# Side-chain changes in a minibinder against a Bacteroidota response regulatory domain

The target, a response regulatory domain-containing protein from Bacteroidota, has the sequence: MSNKDILVIDDSNTNLVLLESLFKSNGYRVSSSTNGREGLESVSKNIPDLIYLDLKMPEVDGFDFIKELRKNKDYKDIPVVILSAISDRETIIRSIELGVVEYLTKPLDIEKIIQLTKNILSR

The starting minibinder, of 86 residues, has the sequence: SKEGEEAFEEGIEIIVRALIKRFDPEEAQQLLQVLKYHYRQTKEKGASFSGLIEFIEILVERHDDEEIREAAKTAKKIFERIEESQ

Here is the predicted structure of the unmutated complex.
Amino acid sequence: MSNKDILVIDDSNTNLVLLESLFKSNGYRVSSSTNGREGLESVSKNIPDLIYLDLKMPEVDGFDFIKELRKNKDYKDIPVVILSAISDRETIIRSIELGVVEYLTKPLDIEKIIQLTKNILSR
Amino acid sequence: SKEGEEAFEEGIEIIVRALIKRFDPEEAQQLLQVLKYHYRQTKEKGASFSGLIEFIEILVERHDDEEIREAAKTAKKIFERIEESQ
């Protein structure tokens, strides 16, 4: 079993079923939040090794979450992977400027998520 | 065993039918991909049933629906019985 913690921030129960079951079955500890504010609270209680983040969330959008995360020196280097139905170039470039490690478009590719996660967390 | 394989496929089919019935086609497809992933880990890679059971438990937790709960209860019982007999 891995000692790595993954935080998933997504307001879709279907996406949470996918990601939680996938990561848990691969030996990761998983925490979930359904909005950005809850996600920030989760980070403050337990710093995750990796965050999977949906851009569209109630209250705090994904970009605002990343900006807030990067303000704190203890959290600024946590790797963030974006999951989004949005595939336009401007959104992807904005994500890169905020320092996300990867931008994955929906529909989600299970094998790609597993491999990416292993690559990020094995470093 | 042959009986274990038939029971396994029955348990999987119960979940498949529930997902198709309960969810719109796009959501069902996504959940079926996850089910297929866990199915292959157990069937083809020799993993225990813990991944399948955990998926089912998370599915019930996230989707509070009577039909999903009943399908999950039945399938979980099947998988646990197979695992105990092995």

Binder helices 2 and 3 lie against a helical stretch of the target running from N13 to N26, and also reach target I110 and I114. The site mixes hydrophobic residues (V17, L18, L22) with polar ones (T14, E20, S21). All structures and binding outcomes here are computed, not measured. Each trial alters the best design so far, called the parent.

## Trial 1

E27→D and L31→D alter helix 2 residues touching target T14, and L59→V shortens a helix 3 residue that, like L31, meets target V17. Under these changes, predicted affinity falls sharply. No reliable pose emerges, perhaps because D31 brings charge against hydrophobic V17.

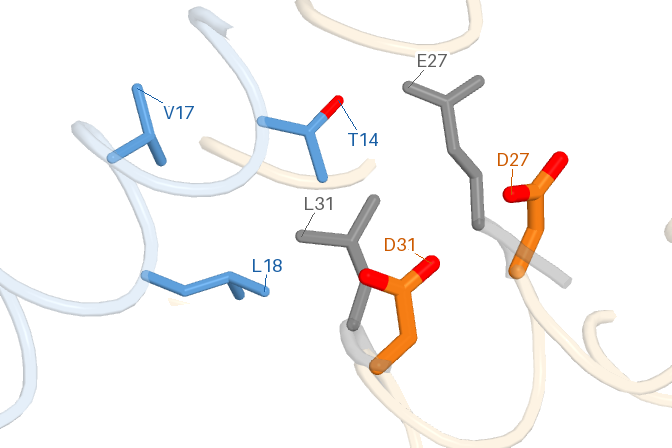
L31→D and E27→D near target T14, V17 and L18, with old side chains gray, new ones orange and target residues blue. These views use one predicted model apiece and draw its polar contacts as dashes; a bond that most other predictions lack is treated as absent in the text.

## Trial 2

Y37→K replaces a helix 2 ring that lies against target L22, I110 and I114 and hydrogen-bonds to N26. R40→N and G51→L alter residues with little or no contact. Once these are adopted, modelled binding is far looser. The placement is uncertain, but lysine seems a poor cover for that hydrophobic patch.

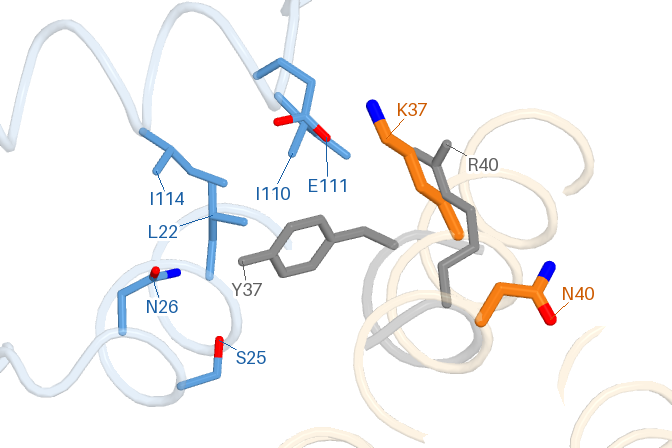
Y37→K and R40→N, overlaid on the parent's pose, near target L22, N26, I110 and E111.

## Trial 3

G4→N lies off the interface, E27→D shortens the hydrogen-bond partner of target T14, and I58→L alters a helix 3 residue against target V17, E20 and S21. So edited, the binder is predicted to bind more strongly and becomes the parent. D27 keeps its bond, L58 retains E20 and S21, and binder Q30 and H63 each lose a hydrogen bond. These contacts do not explain the gain.

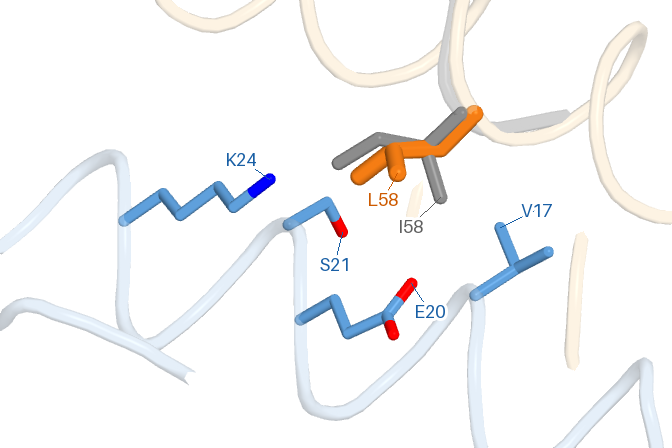
I58→L beside target V17, E20, S21 and K24.

## Trial 4

D27→E restores the original partner of target T14, Y37→F removes the hydroxyl by target N26, and L59→F enlarges a residue grazing target V17. Carrying these, the binder is expected to bind far worse, with no dependable pose. Since the starting design accommodates E27, the missing hydroxyl or crowding at 59 is more suspect.

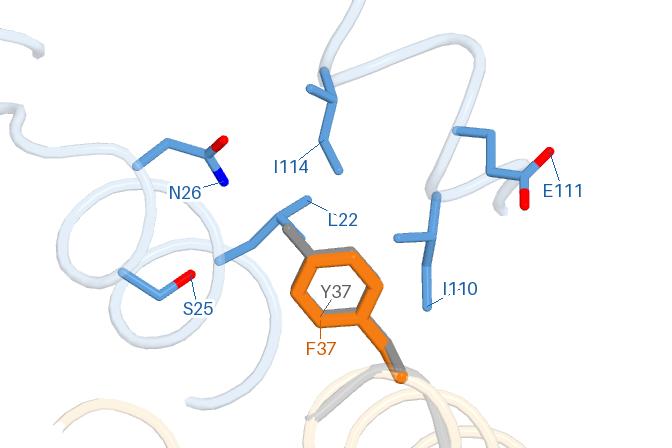
Y37→F near target L22, N26, I110 and I114.

## Trial 5

D27→S shortens the partner of target T14, while Q33→V and G51→H alter residues skimming target I110 and S25, respectively. Together they are predicted to be detrimental. V33 and H51 now rest against those residues, but S27 loses the hydrogen bond, which may outweigh the added packing.

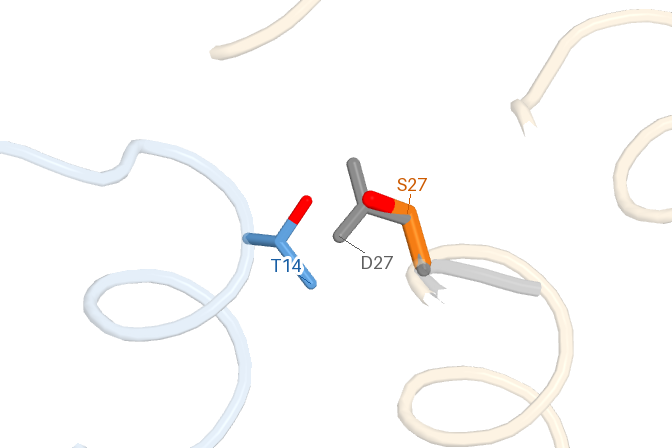
D27→S beside target T14.

## Trial 6

L31→N, Y37→L and L59→F alter residues touching target T14 and V17, the L22 patch, and V17 marginally, in that order. This variant's computed binding is much weaker than the parent's. It finds no settled pose, plausibly because both helix 2 changes remove hydrophobic surface.

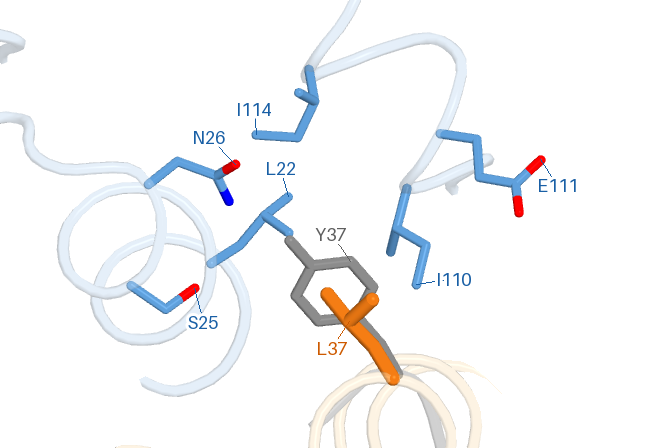
Y37→L near target L22, N26, I110 and I114.

## Trial 7

V34→T adds a hydroxyl facing target L18, F55→Q replaces the ring on target V17 and S21, and L58→Y enlarges a residue against target E20 and S21. Predicted affinity drops steeply. The pose is unresolved, though burying polar groups against V17 and L18 is probably costly.

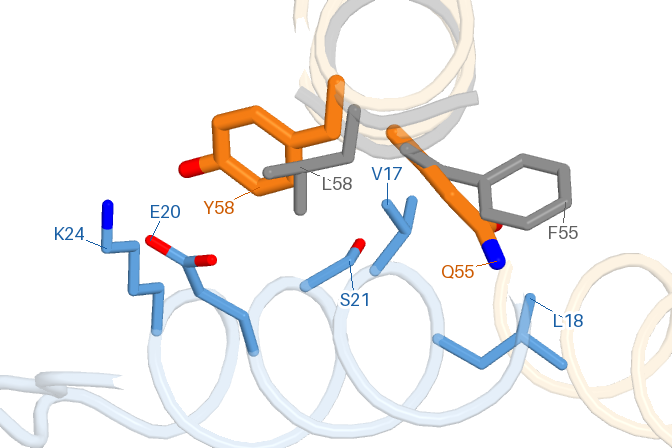
L58→Y and F55→Q near target V17, L18, E20 and S21.

## Trial 8

V34→W and F55→T resize the residues on target L18 and V17. R62→H replaces a helix 3 arginine that contacts target N13, L16 and V17 and forms a salt bridge with E20. With these adopted, the binder is expected to bind far more loosely. No convincing pose remains; crowding, lost packing and lost charge could each contribute.

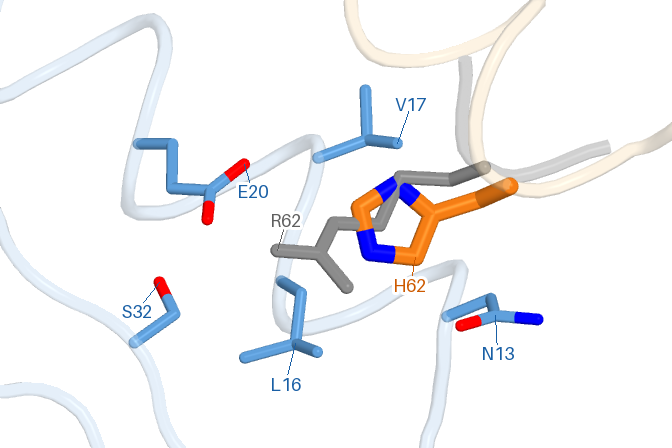
R62→H, overlaid on the parent's pose, near target N13, L16, V17 and E20.

## Trial 9

D27→K reverses the charge beside target T14, Y37→I removes the ring over target L22, and F55→Y adds a hydroxyl near target V17. Thus edited, the binder should bind much less strongly, by prediction. It has no trustworthy placement, and isoleucine may lack the reach of tyrosine.

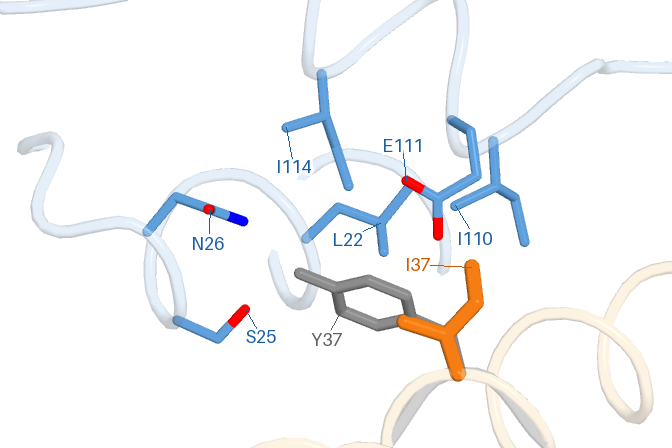
Y37→I, overlaid on the parent's pose, near target L22, N26 and I110.

## Trial 10

D27→E, Y37→N and R62→Y replace the polar partners of target T14, N26 and E20, respectively. Carrying them, the binder is predicted to bind far worse and lacks a reliable pose. Asparagine probably covers little of the hydrophobic patch, and tyrosine cannot form the salt bridge.

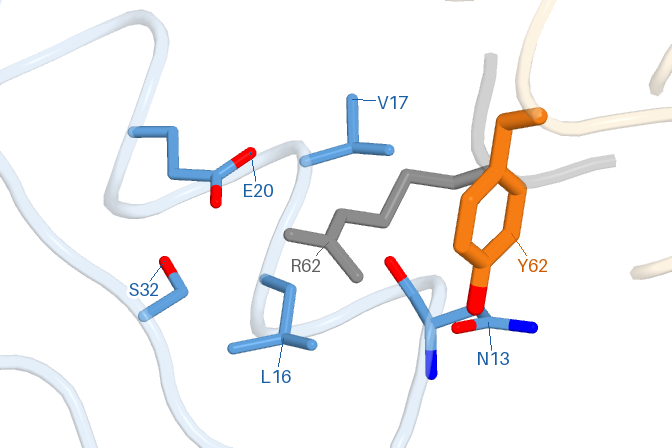
R62→Y, overlaid on the parent's pose, near target N13, V17 and E20.

## Trial 11

Y37→L and F55→L remove the rings on target L22 and V17, and R62→H alters the partner of target E20. The combination is predicted to be highly detrimental. Both leucines merely graze the target, while H62 keeps its packing but trades the salt bridge for a hydrogen bond. Hydrophobicity alone appears insufficient at 37 and 55, though the lost charge may also matter.

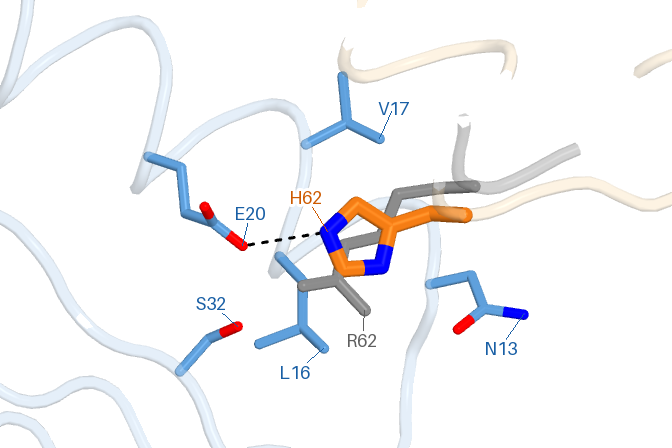
R62→H beside target N13, L16, V17 and E20.

## Trial 12

L31→R and F55→A replace two residues against target V17, and E54→T alters a helix 3 contact with target K24. Computed binding is far weaker, without a credible pose. V17 would probably gain a charged neighbour while losing its aromatic cover.

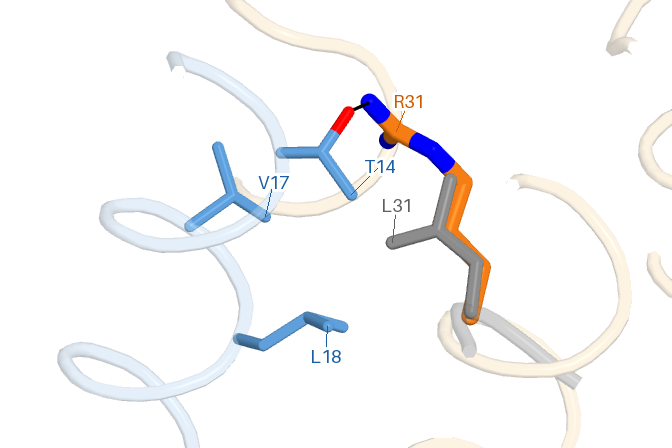
L31→R near target T14, V17 and L18.

## Trial 13

D27→N and L31→A alter contacts with target T14, and L58→A trims the residue on target E20 and S21. Predicted affinity goes down greatly. N27 loses the hydrogen bond, A31 only brushes target L18, and A58 meets just V17. The alanines likely leave the interface underfilled.

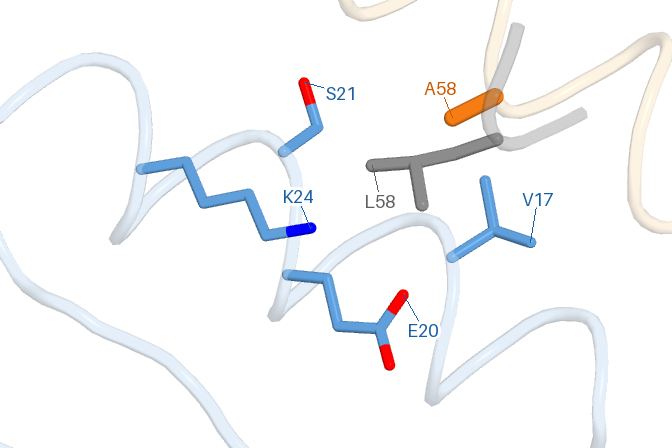
L58→A near target V17, E20, S21 and K24.

## Trial 14

E54→D shortens the residue against target K24, while L35→G and E84→R alter residues with no lasting target contact. Once they are adopted, modelled binding is looser, although D54 gains a salt bridge with K24. The contacts do not account for this; glycine may destabilize helix 2.

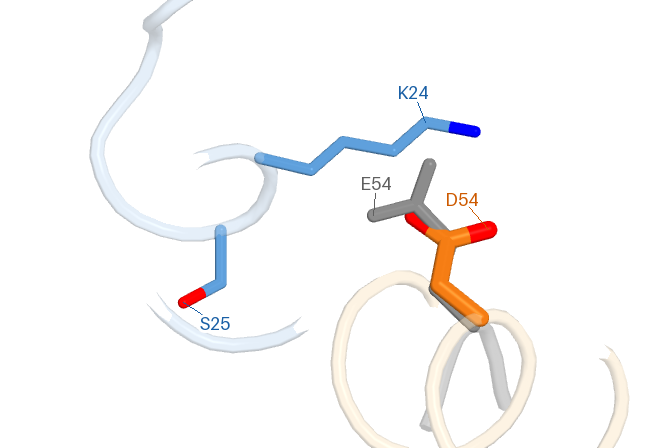
E54→D beside target K24 and S25.

## Trial 15

Y37→Q, E54→M and R62→W replace the residues meeting target L22, K24 and E20, respectively. So changed, the binder is expected to bind far less strongly. No firm pose results, perhaps because the ring at 37 and two complementary charges go together.

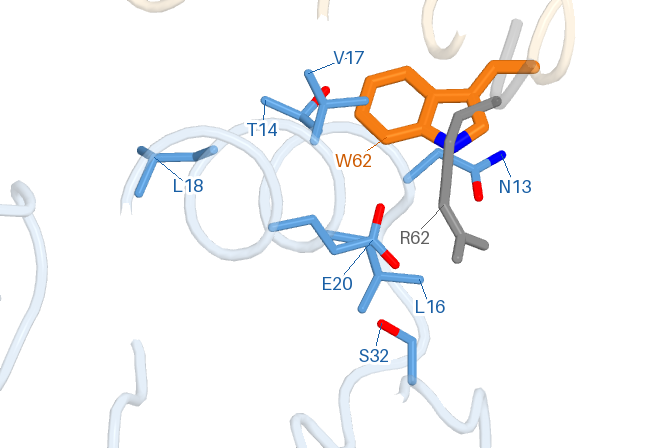
R62→W, overlaid on the parent's pose, near target N13, L16, V17 and E20.

## Trial 16

H38→R replaces the helix 2 hydrogen-bond partner of target S21, while Q33→M and G51→Y enlarge or reshape marginal contacts with target I110 and S25. Carrying these, the binder is predicted to bind much worse. Its placement is doubtful, and the bulkier side chains may hold the helices apart from the target.

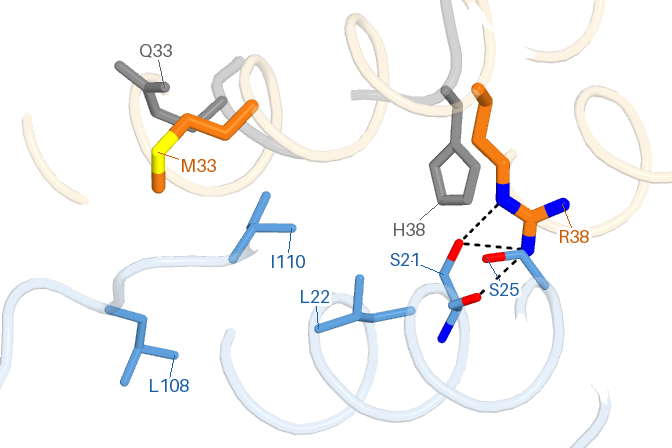
H38→R and Q33→M near target S21, L22, S25 and I110.

## Trial 17

H38→Y, E54→K and R62→F alter the partners of target S21, K24 and E20, respectively. Their predicted effect is strongly detrimental, leaving no reliable pose. K54 would face a like charge, and F62 cannot pair with E20.

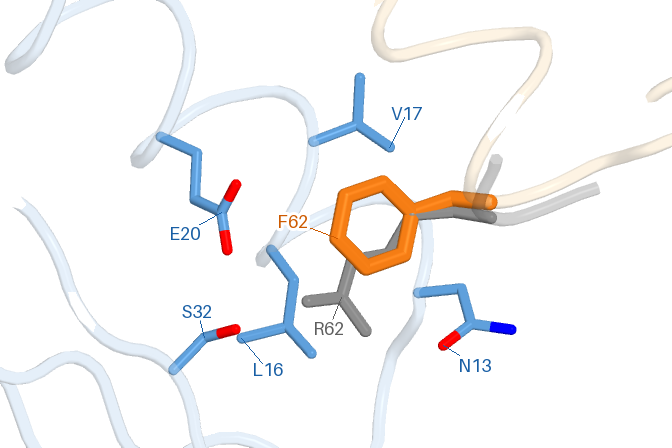
R62→F near target N13, L16, V17 and E20.

## Trial 18

D27→G removes the side chain bonded to target T14, while L31→V and L59→I put β-branched residues beside target V17. This variant's computed binding is far weaker. G27 loses contact, V31 shifts to target L18, I59 stays marginal, and binder R62 loses its backbone bond to target N13. This end of the interface probably loosens.

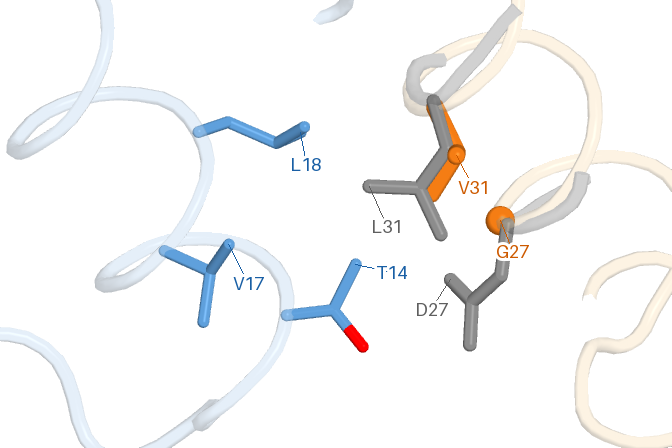
L31→V and D27→G near target T14, V17 and L18.

## Trial 19

I12→V in helix 1, D24→P in a loop and H63→F in helix 3 alter residues with no persistent target contact in the parent. Under these changes, predicted affinity goes up, and the variant is kept. F63 lies against target N13 and T14, and binder Q30 meets target L18, although binder H38 and E54 lose some packing. The new ring plausibly extends the interface, but proline may also help by stiffening the loop.

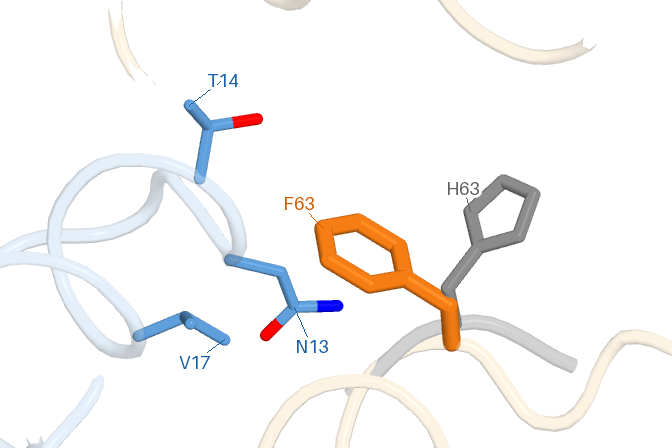
H63→F beside target N13, T14 and V17.

## The resulting design and what the target favors

The best design carries G4→N, E27→D and I58→L from trial 3 and I12→V, D24→P and H63→F from trial 19. Its modelled interface is confident, and its sequence is: SKENEEAFEEGVEIIVRALIKRFPPEDAQQLLQVLKYHYRQTKEKGASFSGLIEFIELLVERFDDEEIREAAKTAKKIFERIEESQ

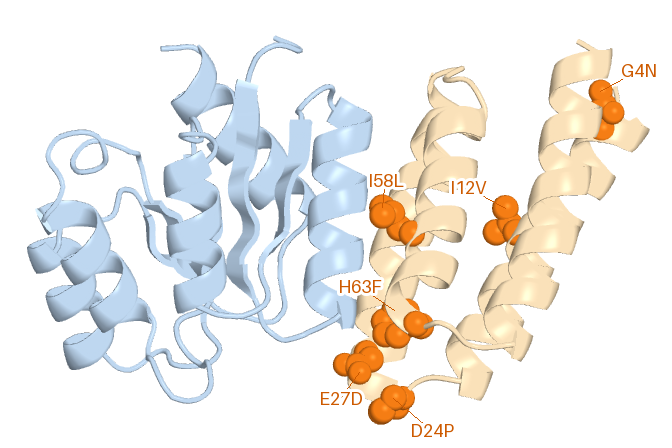
The final complex, with the target pale blue, the binder pale orange and side chains differing from the start as orange spheres.

Because changes always come in threes, preferences at single positions remain inferences. The predictions favor hydrophobic cover for target V17 and L18, supplied by binder L31, V34, F55, L58 and L59. They favor tyrosine at binder 37, spanning target L22, I110 and I114 while bonding to N26, and arginine at 62, whose long chain packs and whose charge pairs with target E20. Every variant replacing L31, Y37, F55 or R62 has much weaker predicted binding.

Around this core, the predictions favor histidine at binder 38 for target S21, an acidic residue at 27 beside target T14, and probably phenylalanine at 63. They disfavor charged, polar or undersized side chains against target V17, loss of the rings at binder 37 and 55, and giving up core contacts for new ones at the rim.